Side-chain substitutions in a minibinder against an Enterobacteriaceae phosphohydrolase

The target was a phosphohydrolase from Enterobacteriaceae, or possibly one domain of it, with the sequence: MAKKRLTIALVLRSGGDYCIDHVKTLVAQLPTGYKIICFTDTPFVMDRVTCIPLSHSYRGMQGWWAKIDLFRPDVEDDLLYFDLDTVIVGSISKLLKITGKTMVMLTDFYHPQYLMSSIMYIPNNTKAQIWNTFWKDPMRHTAECTVTSKWGDQGFIRSVIGDCRRWQSIHPELFVSYKADIAKLGENKWATERYSRGNGILPASASVVVFHGQPRPYDSCEAWLPSFQYYSSPSS

The starting design was a minibinder of 82 residues: MSKFSKEYEDAVAQAAEDYIEGKISYFETLQRQMDLMSEIKKEYNTSSEEVFSFVMAVLKQVAADNGVLLDELMYDLWEGFV

Here is the predicted structure of the unmutated complex.
């Protein structure tokens, strides 16, 4: 009996810094042989990717709230999710082997007491609690997730599930923050004395670089970035 | 009215308005807001949460008044200050 593979999931919401080019660029870094779905309000046709229209407009909400679609009950796949500002620089085979009935998220790179939603394993059984809680009162939840201890979609998820497994605990060396782990204080304007501990060099052990916030990957001008891909509509 | 001075309210708003109008870059805006938040925290001997709540309220009003979104700036301030 064949083992069920993870589905790789992406989210593209219009109106922000990301467009279909960023989807194509990340997909080019992903291994072949996996189902890839993109939840989006911007329909497109792309090899290897199935688009699913967003279930809601998310109008009046910050762009990250479109990530609630990852928990919709009509998509029954277990998901491995990547934010579009994630850069894959090494093998993700260990991530693709993730199993179990509980979510995996990042420990936040700046605030280790919190979760970061940049990369998530979402087993199907965990979706309904998050989905139903959010849609019972979406305006209240988005308004409440603007404080220091409960920020954004990641603060909301933490408030529902309490805690979860951490990628950095399971695979300690695979995940790095651009600002915290690579950017060198005194040489990179985005490095800060409070958080940055990098020497300007991409660690050889890293598989995934998380850019979280500014700068965006292709504004960093780093030589180790994969080639940026420009999307062209088929038959145009 | 908040316990924080009108002068700080106006400084936070002005930096955001200068950004919206293209007078300063995003990076300059972030630096000015971080410096203001640190100064306010020190002057009022208060928590990061109180300063953050004050600044977020000002930025929400500026965004509404100008018909724009400032959610990326708010995220970067949360990330860098909290």

All structures and effects on binding described here were computed rather than measured, and they may be mistaken.

In the starting model, binder helices 3 and 4 met a target loop carrying Thr146, Val147, Thr148 and Trp151. Helix 4 also placed acidic side chains beside target Lys179 and Arg216, while helix 2 rested aromatic rings against target Trp190 and Gln214. Each mutant was made from, and compared with, the working design, meaning the best sequence up to that point.

1. The first mutant combined Phe27 to Glu in helix 2 with Met74 to Leu in helix 4. Phe27 had lain against target Lys189 and Trp190, and Met74 against target Trp151. The complex was predicted to be much looser than with the starting design. No reliable binding pose emerged. A carboxylate may have been a poor partner for the tryptophan ring, but the branched leucine could also have contributed.

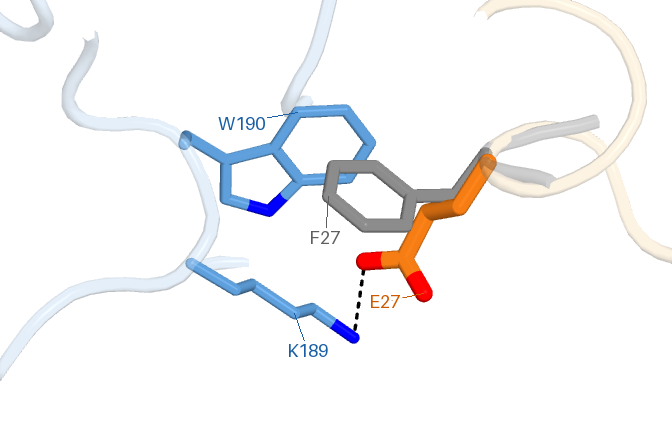
Phe27 to Glu beside target Lys189 and Trp190, with the old side chain gray, the new one orange and target residues blue. Only one of the repeated predictions is pictured each time, with dashes for its possible hydrogen bonds; the text counts only contacts that most of the models share.

2. Phe27 to Gln was paired with Glu79 to Thr. Phe27 had touched target Lys189 and Trp190, while Glu79 had formed a salt bridge with target Lys179, hydrogen bonded to His212 and His111, and contacted Tyr110. The pair was predicted to be a large setback. The binder could not be placed with confidence. Threonine is short and uncharged, so it probably could not replace the glutamate, although its effect was not separated from that of losing the ring.

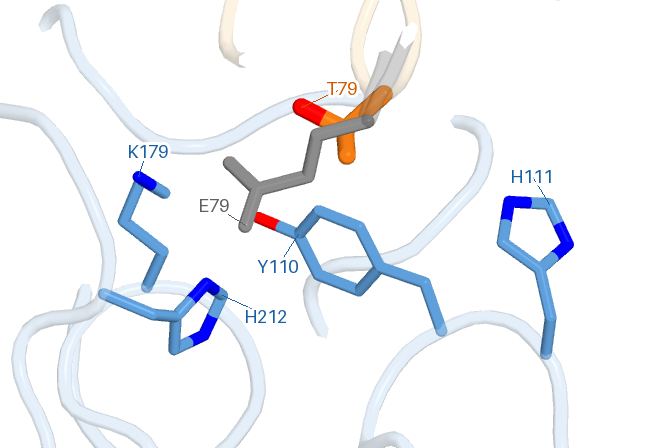
Glu79 to Thr with target Tyr110, His111, Lys179 and His212.

3. Glu49 to Phe altered a helix 3 residue that had touched target Thr148 and hydrogen bonded to it. According to the prediction, this mutant bound worse than the working design. Its pose was uncertain, but a phenyl ring cannot supply that hydrogen bond, which may account for the loss.

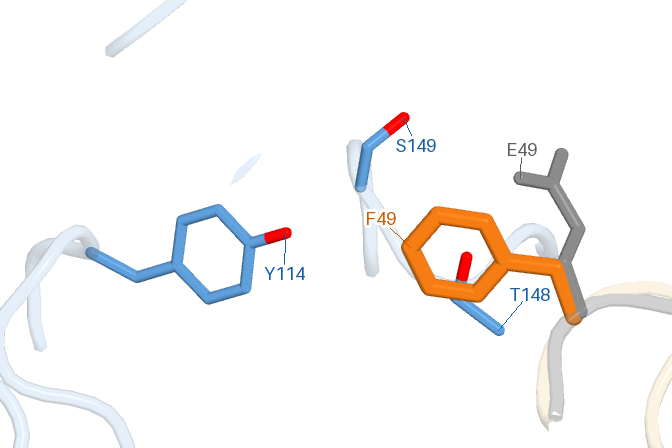
Glu49 to Phe, laid onto the earlier design's pose, near target Tyr114, Thr148 and Ser149.

4. Glu49 to Lys was examined together with Val82 to Phe. Both original residues had contacted target Thr148, and the backbone of Val82 had hydrogen bonded to target Arg194. Predicted binding was diminished. Lys49 only grazed Thr148, whereas Phe82 kept the valine's contacts and added a backbone hydrogen bond to target Tyr195. Elsewhere, binder Lys60 lost its bond to target Thr146. A weaker hold on this threonine-bearing loop was a plausible cause, though neither substitution was tested alone.

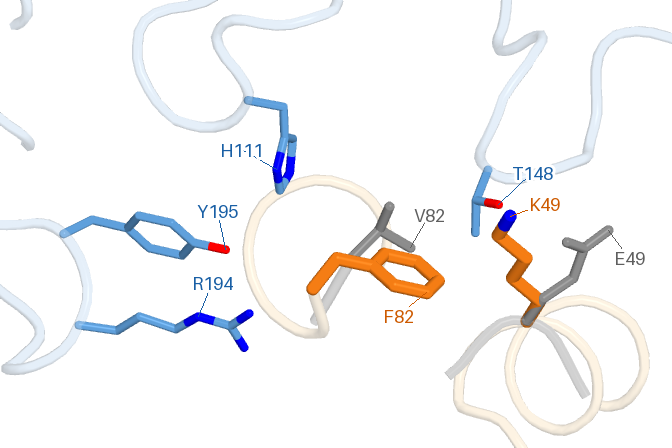
Val82 to Phe and Glu49 to Lys with target His111, Thr148, Arg194 and Tyr195.

5. Lys60 to Met was combined with Glu72 to Asp. Lys60 had hydrogen bonded to target Thr146, and Glu72 had formed a salt bridge with target Arg216 while lying near the like charge of Asp17. For predicted binding, the pair was highly beneficial. Met60 rested against Thr146. Asp72 retained both charged neighbours, added packing against target Gly213 and Gln214, and hydrogen bonded to the latter, while binder Met74 gained contact with target Gln62 and Trp64. The shorter acid may have let helix 4 sit closer, but the credit could not be divided. This mutant became the working design.

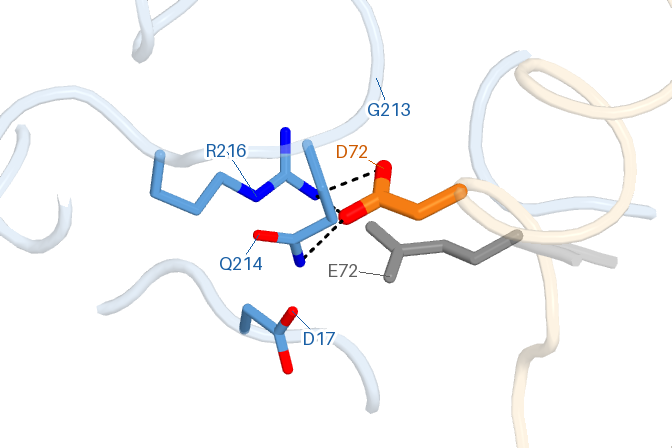
Glu72 to Asp with target Asp17, Gly213, Gln214 and Arg216.

6. The next mutant carried Ser53 to Val and Asp71 to Ser. Ser53 had only brushed target Thr146 and Val147, while Asp71 had contacted target Gln62 and Trp64 and hydrogen bonded to the Gly63 backbone. The computed result pointed to a large loss in affinity. No dependable pose was obtained. Valine may have crowded the neighbouring loop, or serine may have been too short to reach Gly63.

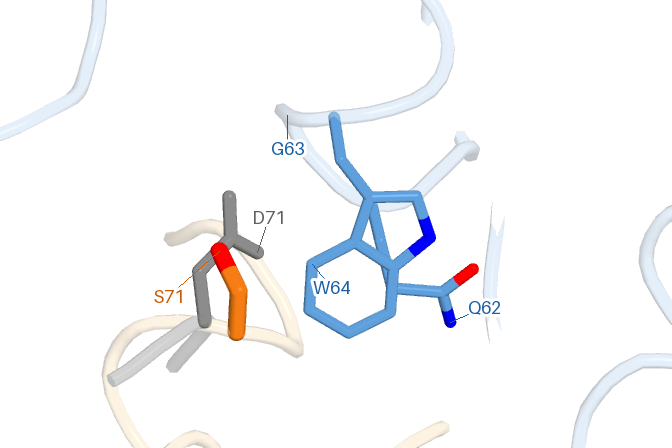
Asp71 to Ser, laid onto the earlier design's pose, with target Gln62, Gly63 and Trp64.

7. Ser53 to Phe changed only the serine at the edge of target Thr146 and Val147. The modelled complex was likely far looser than with the working design. Its geometry was unresolved. Although serine made little contact, its small size may have mattered, since a ring here could obstruct the approach of the target loop.

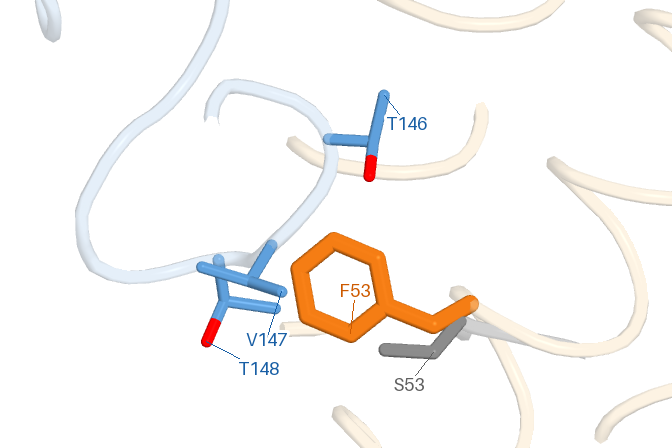
Ser53 to Phe, laid onto the earlier design's pose, beside target Thr146, Val147 and Thr148.

8. Met56 to Glu accompanied Asp72 to Tyr. Met56 had leaned on target Trp151, and Asp72 had engaged target Gly213, Gln214 and Arg216. In the prediction, the combination was a major setback. It yielded no trustworthy pose. Placing a charge against the indole and removing the arginine's salt-bridge partner were both credible causes.

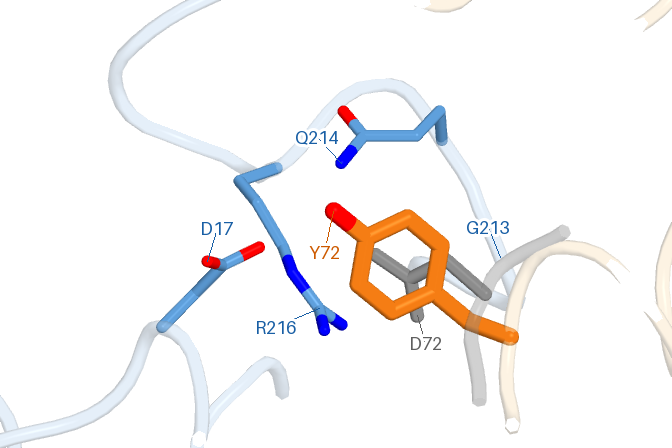
Asp72 to Tyr, laid onto the earlier design's pose, with target Asp17, Gly213, Gln214 and Arg216.

9. Tyr26 to Phe removed the hydroxyl from a helix 2 ring that had touched target Trp190 and Gln214. According to the prediction, this mutant bound far worse than the working design. It could not be positioned reliably. The result implied a role for the hydroxyl, but the tyrosine's contacts included no hydrogen bond to the target and did not explain it.

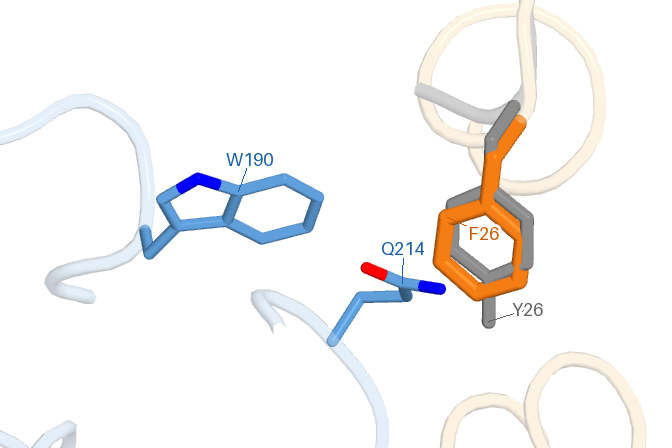
Tyr26 to Phe, laid onto the earlier design's pose, with target Trp190 and Gln214.

10. Phe27 to Glu was examined again, now with Trp78 to Ser. Phe27 had touched target Trp190. Trp78 had nestled among target Asp108, His111, Tyr114, Thr148 and Trp151, hydrogen bonding to the Thr148 backbone. Computed binding was greatly diminished. No pose was well supported. Serine presumably left the indole's site largely empty, although Glu27 had already appeared in a mutant that fared poorly.

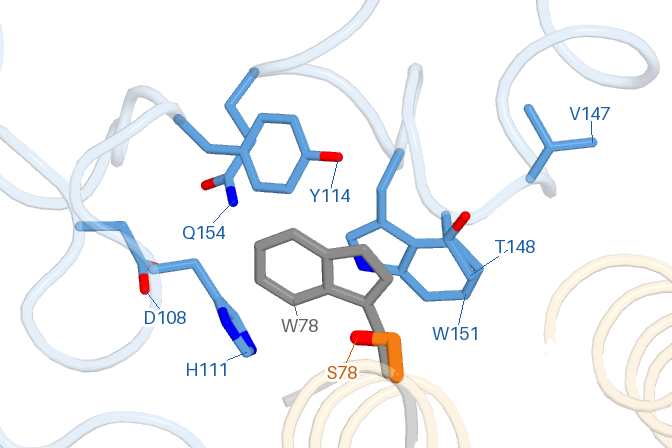
Trp78 to Ser, laid onto the earlier design's pose, among target His111, Tyr114, Thr148 and Trp151.

11. Tyr26 to Phe was joined by Trp78 to Tyr, altering one ring that had met target Trp190 and Gln214 and another whose partners included target His111, Thr148 and Trp151. For predicted binding, the pair was strongly detrimental. The arrangement of the complex remained uncertain. Because Phe26 alone had produced a large loss, this mutant said little about tyrosine at position 78.

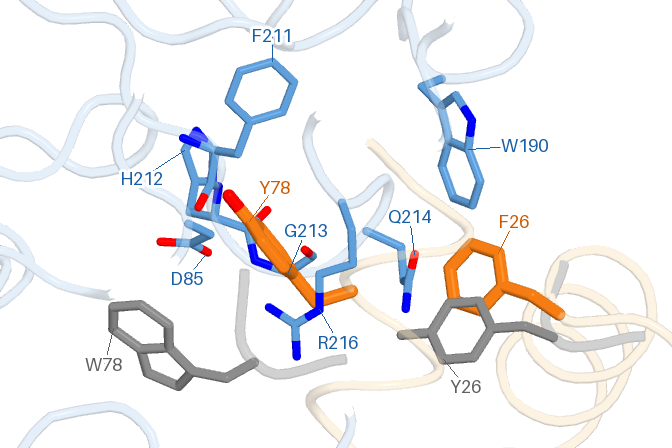
Trp78 to Tyr and Tyr26 to Phe, laid onto the earlier design's pose, with target Trp190, His212, Gln214 and Arg216.

12. Glu49 to Tyr replaced the carboxylate that had hydrogen bonded to target Thr148. The calculation indicated a probable loss in affinity. Tyr49 lay against Thr148 without making the bond, and binder Tyr75 regained contact with target Gly213. Together with the phenylalanine and lysine mutants, this suggested that the threonine was better served by a well-placed hydrogen-bond acceptor than by bulk.

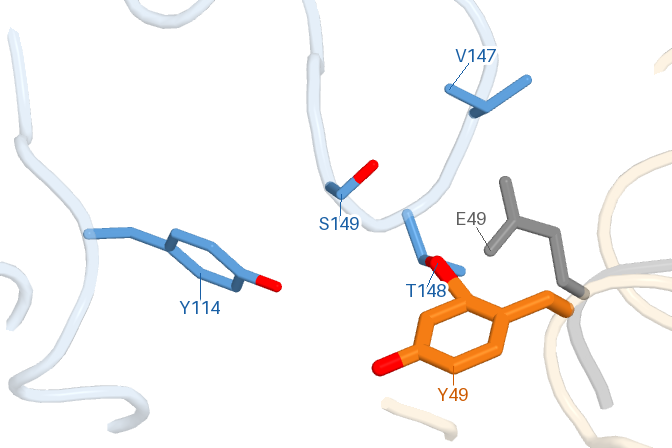
Glu49 to Tyr with target Tyr114, Val147, Thr148 and Ser149.

13. Phe27 to Asp was made with Trp78 to His. Phe27 had rested on target Trp190, and Trp78 had spanned the site from target His111 to Trp151. The complex was expected to be much looser than with the working design. Asp27 formed a salt bridge with target Lys189. His78 still touched target Thr148 and Trp151, but lost the backbone hydrogen bond and the contacts with Asp108, His111 and Tyr114. Binder Tyr26 also left Trp190. The new ion pair apparently could not offset the reduced aromatic packing.

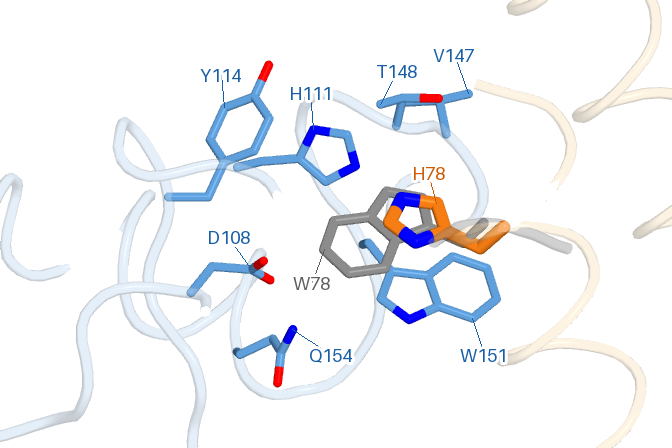
Trp78 to His among target Asp108, His111, Tyr114, Thr148 and Trp151.

14. Glu49 to Asp shortened the acid bonded to target Thr148 by one methylene. The substitution was predicted to be an improvement. Asp49 kept the hydrogen bond and also packed against the threonine. Farther away, binder Leu30 and Met34 reached target Tyr195 and Arg194, respectively, and binder Tyr75 hydrogen bonded to target Gln154. Some contacts disappeared, including that of binder Phe27 with target Trp190. The shorter side chain may have drawn the binder into a better seating. This mutant became the working design.

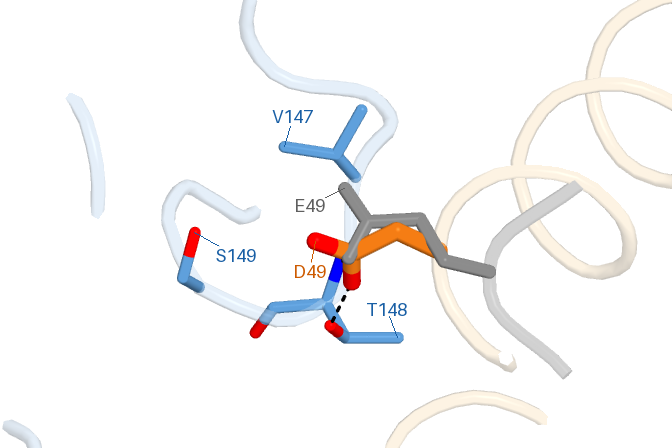
Glu49 to Asp with target Val147, Thr148 and Ser149.

15. Phe27 to Val replaced a ring that now lay against target Leu185, Asn188, Ala191 and Gln214. According to the prediction, the mutant bound less well than the working design. Val27 touched only target Trp190. Hydrophobic character alone therefore seemed insufficient, and the reach of the ring probably mattered.

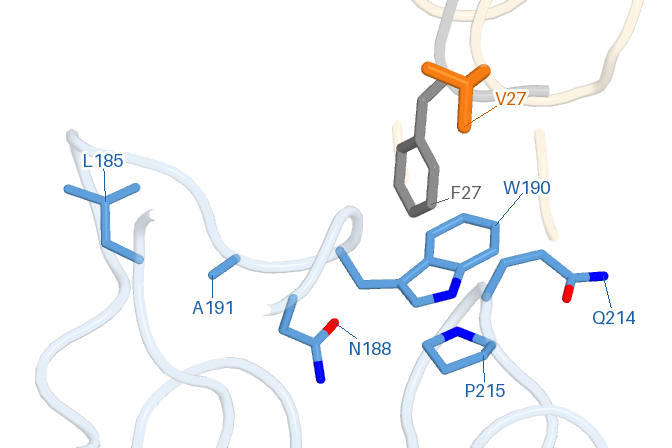
Phe27 to Val with target Leu185, Asn188, Trp190, Ala191 and Gln214.

16. Asp76 to Thr was examined in helix 4. Asp76 had formed a salt bridge with target Lys179, touched Gly213 and hydrogen bonded to the Gln214 backbone, while its own backbone bonded to target Tyr195. Modelled binding was sharply diminished. Thr76 made only glancing contact with Gly213 and Gln214, and the contacts recently gained by binder Leu30, Met34 and Tyr75 were lost. The carboxylate had probably anchored the helix in a way that a neutral, branched residue could not.

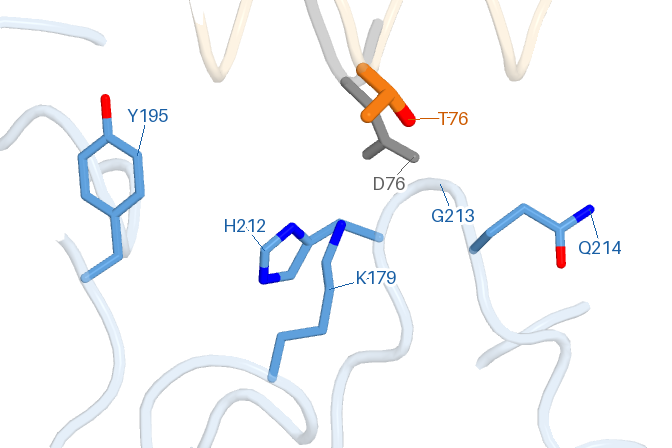
Asp76 to Thr with target Lys179, Tyr195, Gly213 and Gln214.

17. Asp71 to Met was paired with Tyr75 to Val. Asp71 had engaged target Gln62, Gly63 and Trp64, while Tyr75 had contacted target Trp151 and His212 and hydrogen bonded to Gln154. The prediction suggested no real difference in affinity. Met71 lay against Gly63 and Trp64, Val75 touched target Gly213, and binder Asp49 gained contact with target Val147 and hydrogen bonds to Ser149. These gains may have balanced the lost interactions. The substitutions were not carried forward.

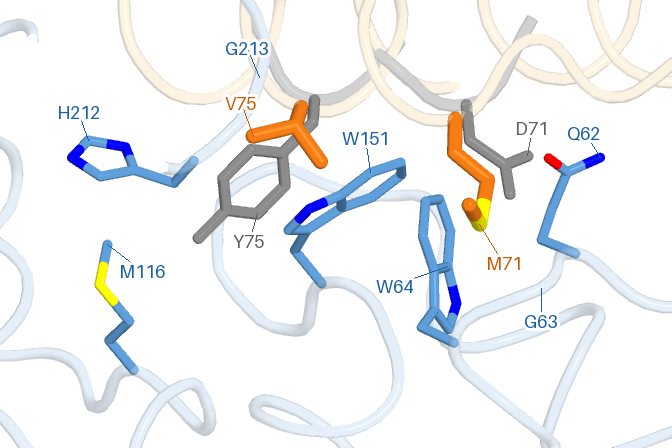
Tyr75 to Val and Asp71 to Met with target Gly63, Trp64, Trp151, His212 and Gly213.

The best design overall was mutant 14, which carried Glu49 to Asp, Lys60 to Met and Glu72 to Asp. Its interface was modelled with confidence, and it was predicted to bind far better than the starting design. Its sequence was: MSKFSKEYEDAVAQAAEDYIEGKISYFETLQRQMDLMSEIKKEYNTSSDEVFSFVMAVLMQVAADNGVLLDDLMYDLWEGFV

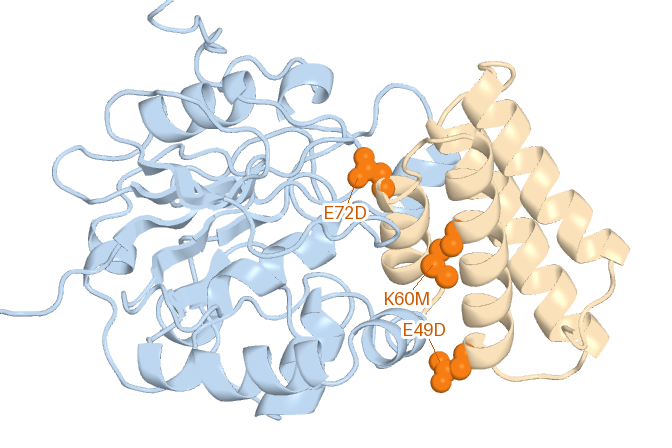
The final complex, with the target pale blue, the binder pale orange and the side chains that differ from the start as orange spheres.

For this target, the predictions favored an acidic helix 4, with binder Asp76 and Glu79 facing target Lys179 and binder Asp72 facing target Gln214 and Arg216. The evidence was most direct for Asp76, since Glu79 was never changed alone and the benefit of Asp72 was seen only alongside Met60. On helix 3, they favored a short acid at position 49 for target Thr148, a small residue at 53, and nonpolar packing from Met56 and the unvaried Phe52 against target Trp151.

The predictions also favored keeping binder Tyr26, including its hydroxyl, and Phe27. Trp78 made broad contacts and appeared worth retaining, though it was replaced only in double mutants. Positions 71 and 75 tolerated one joint change to nonpolar residues. The binder substitutions most clearly to be avoided, on this computed evidence, were aromatic rings at 49 or 53, phenylalanine at 26, valine at 27 and threonine in place of the acid at 76.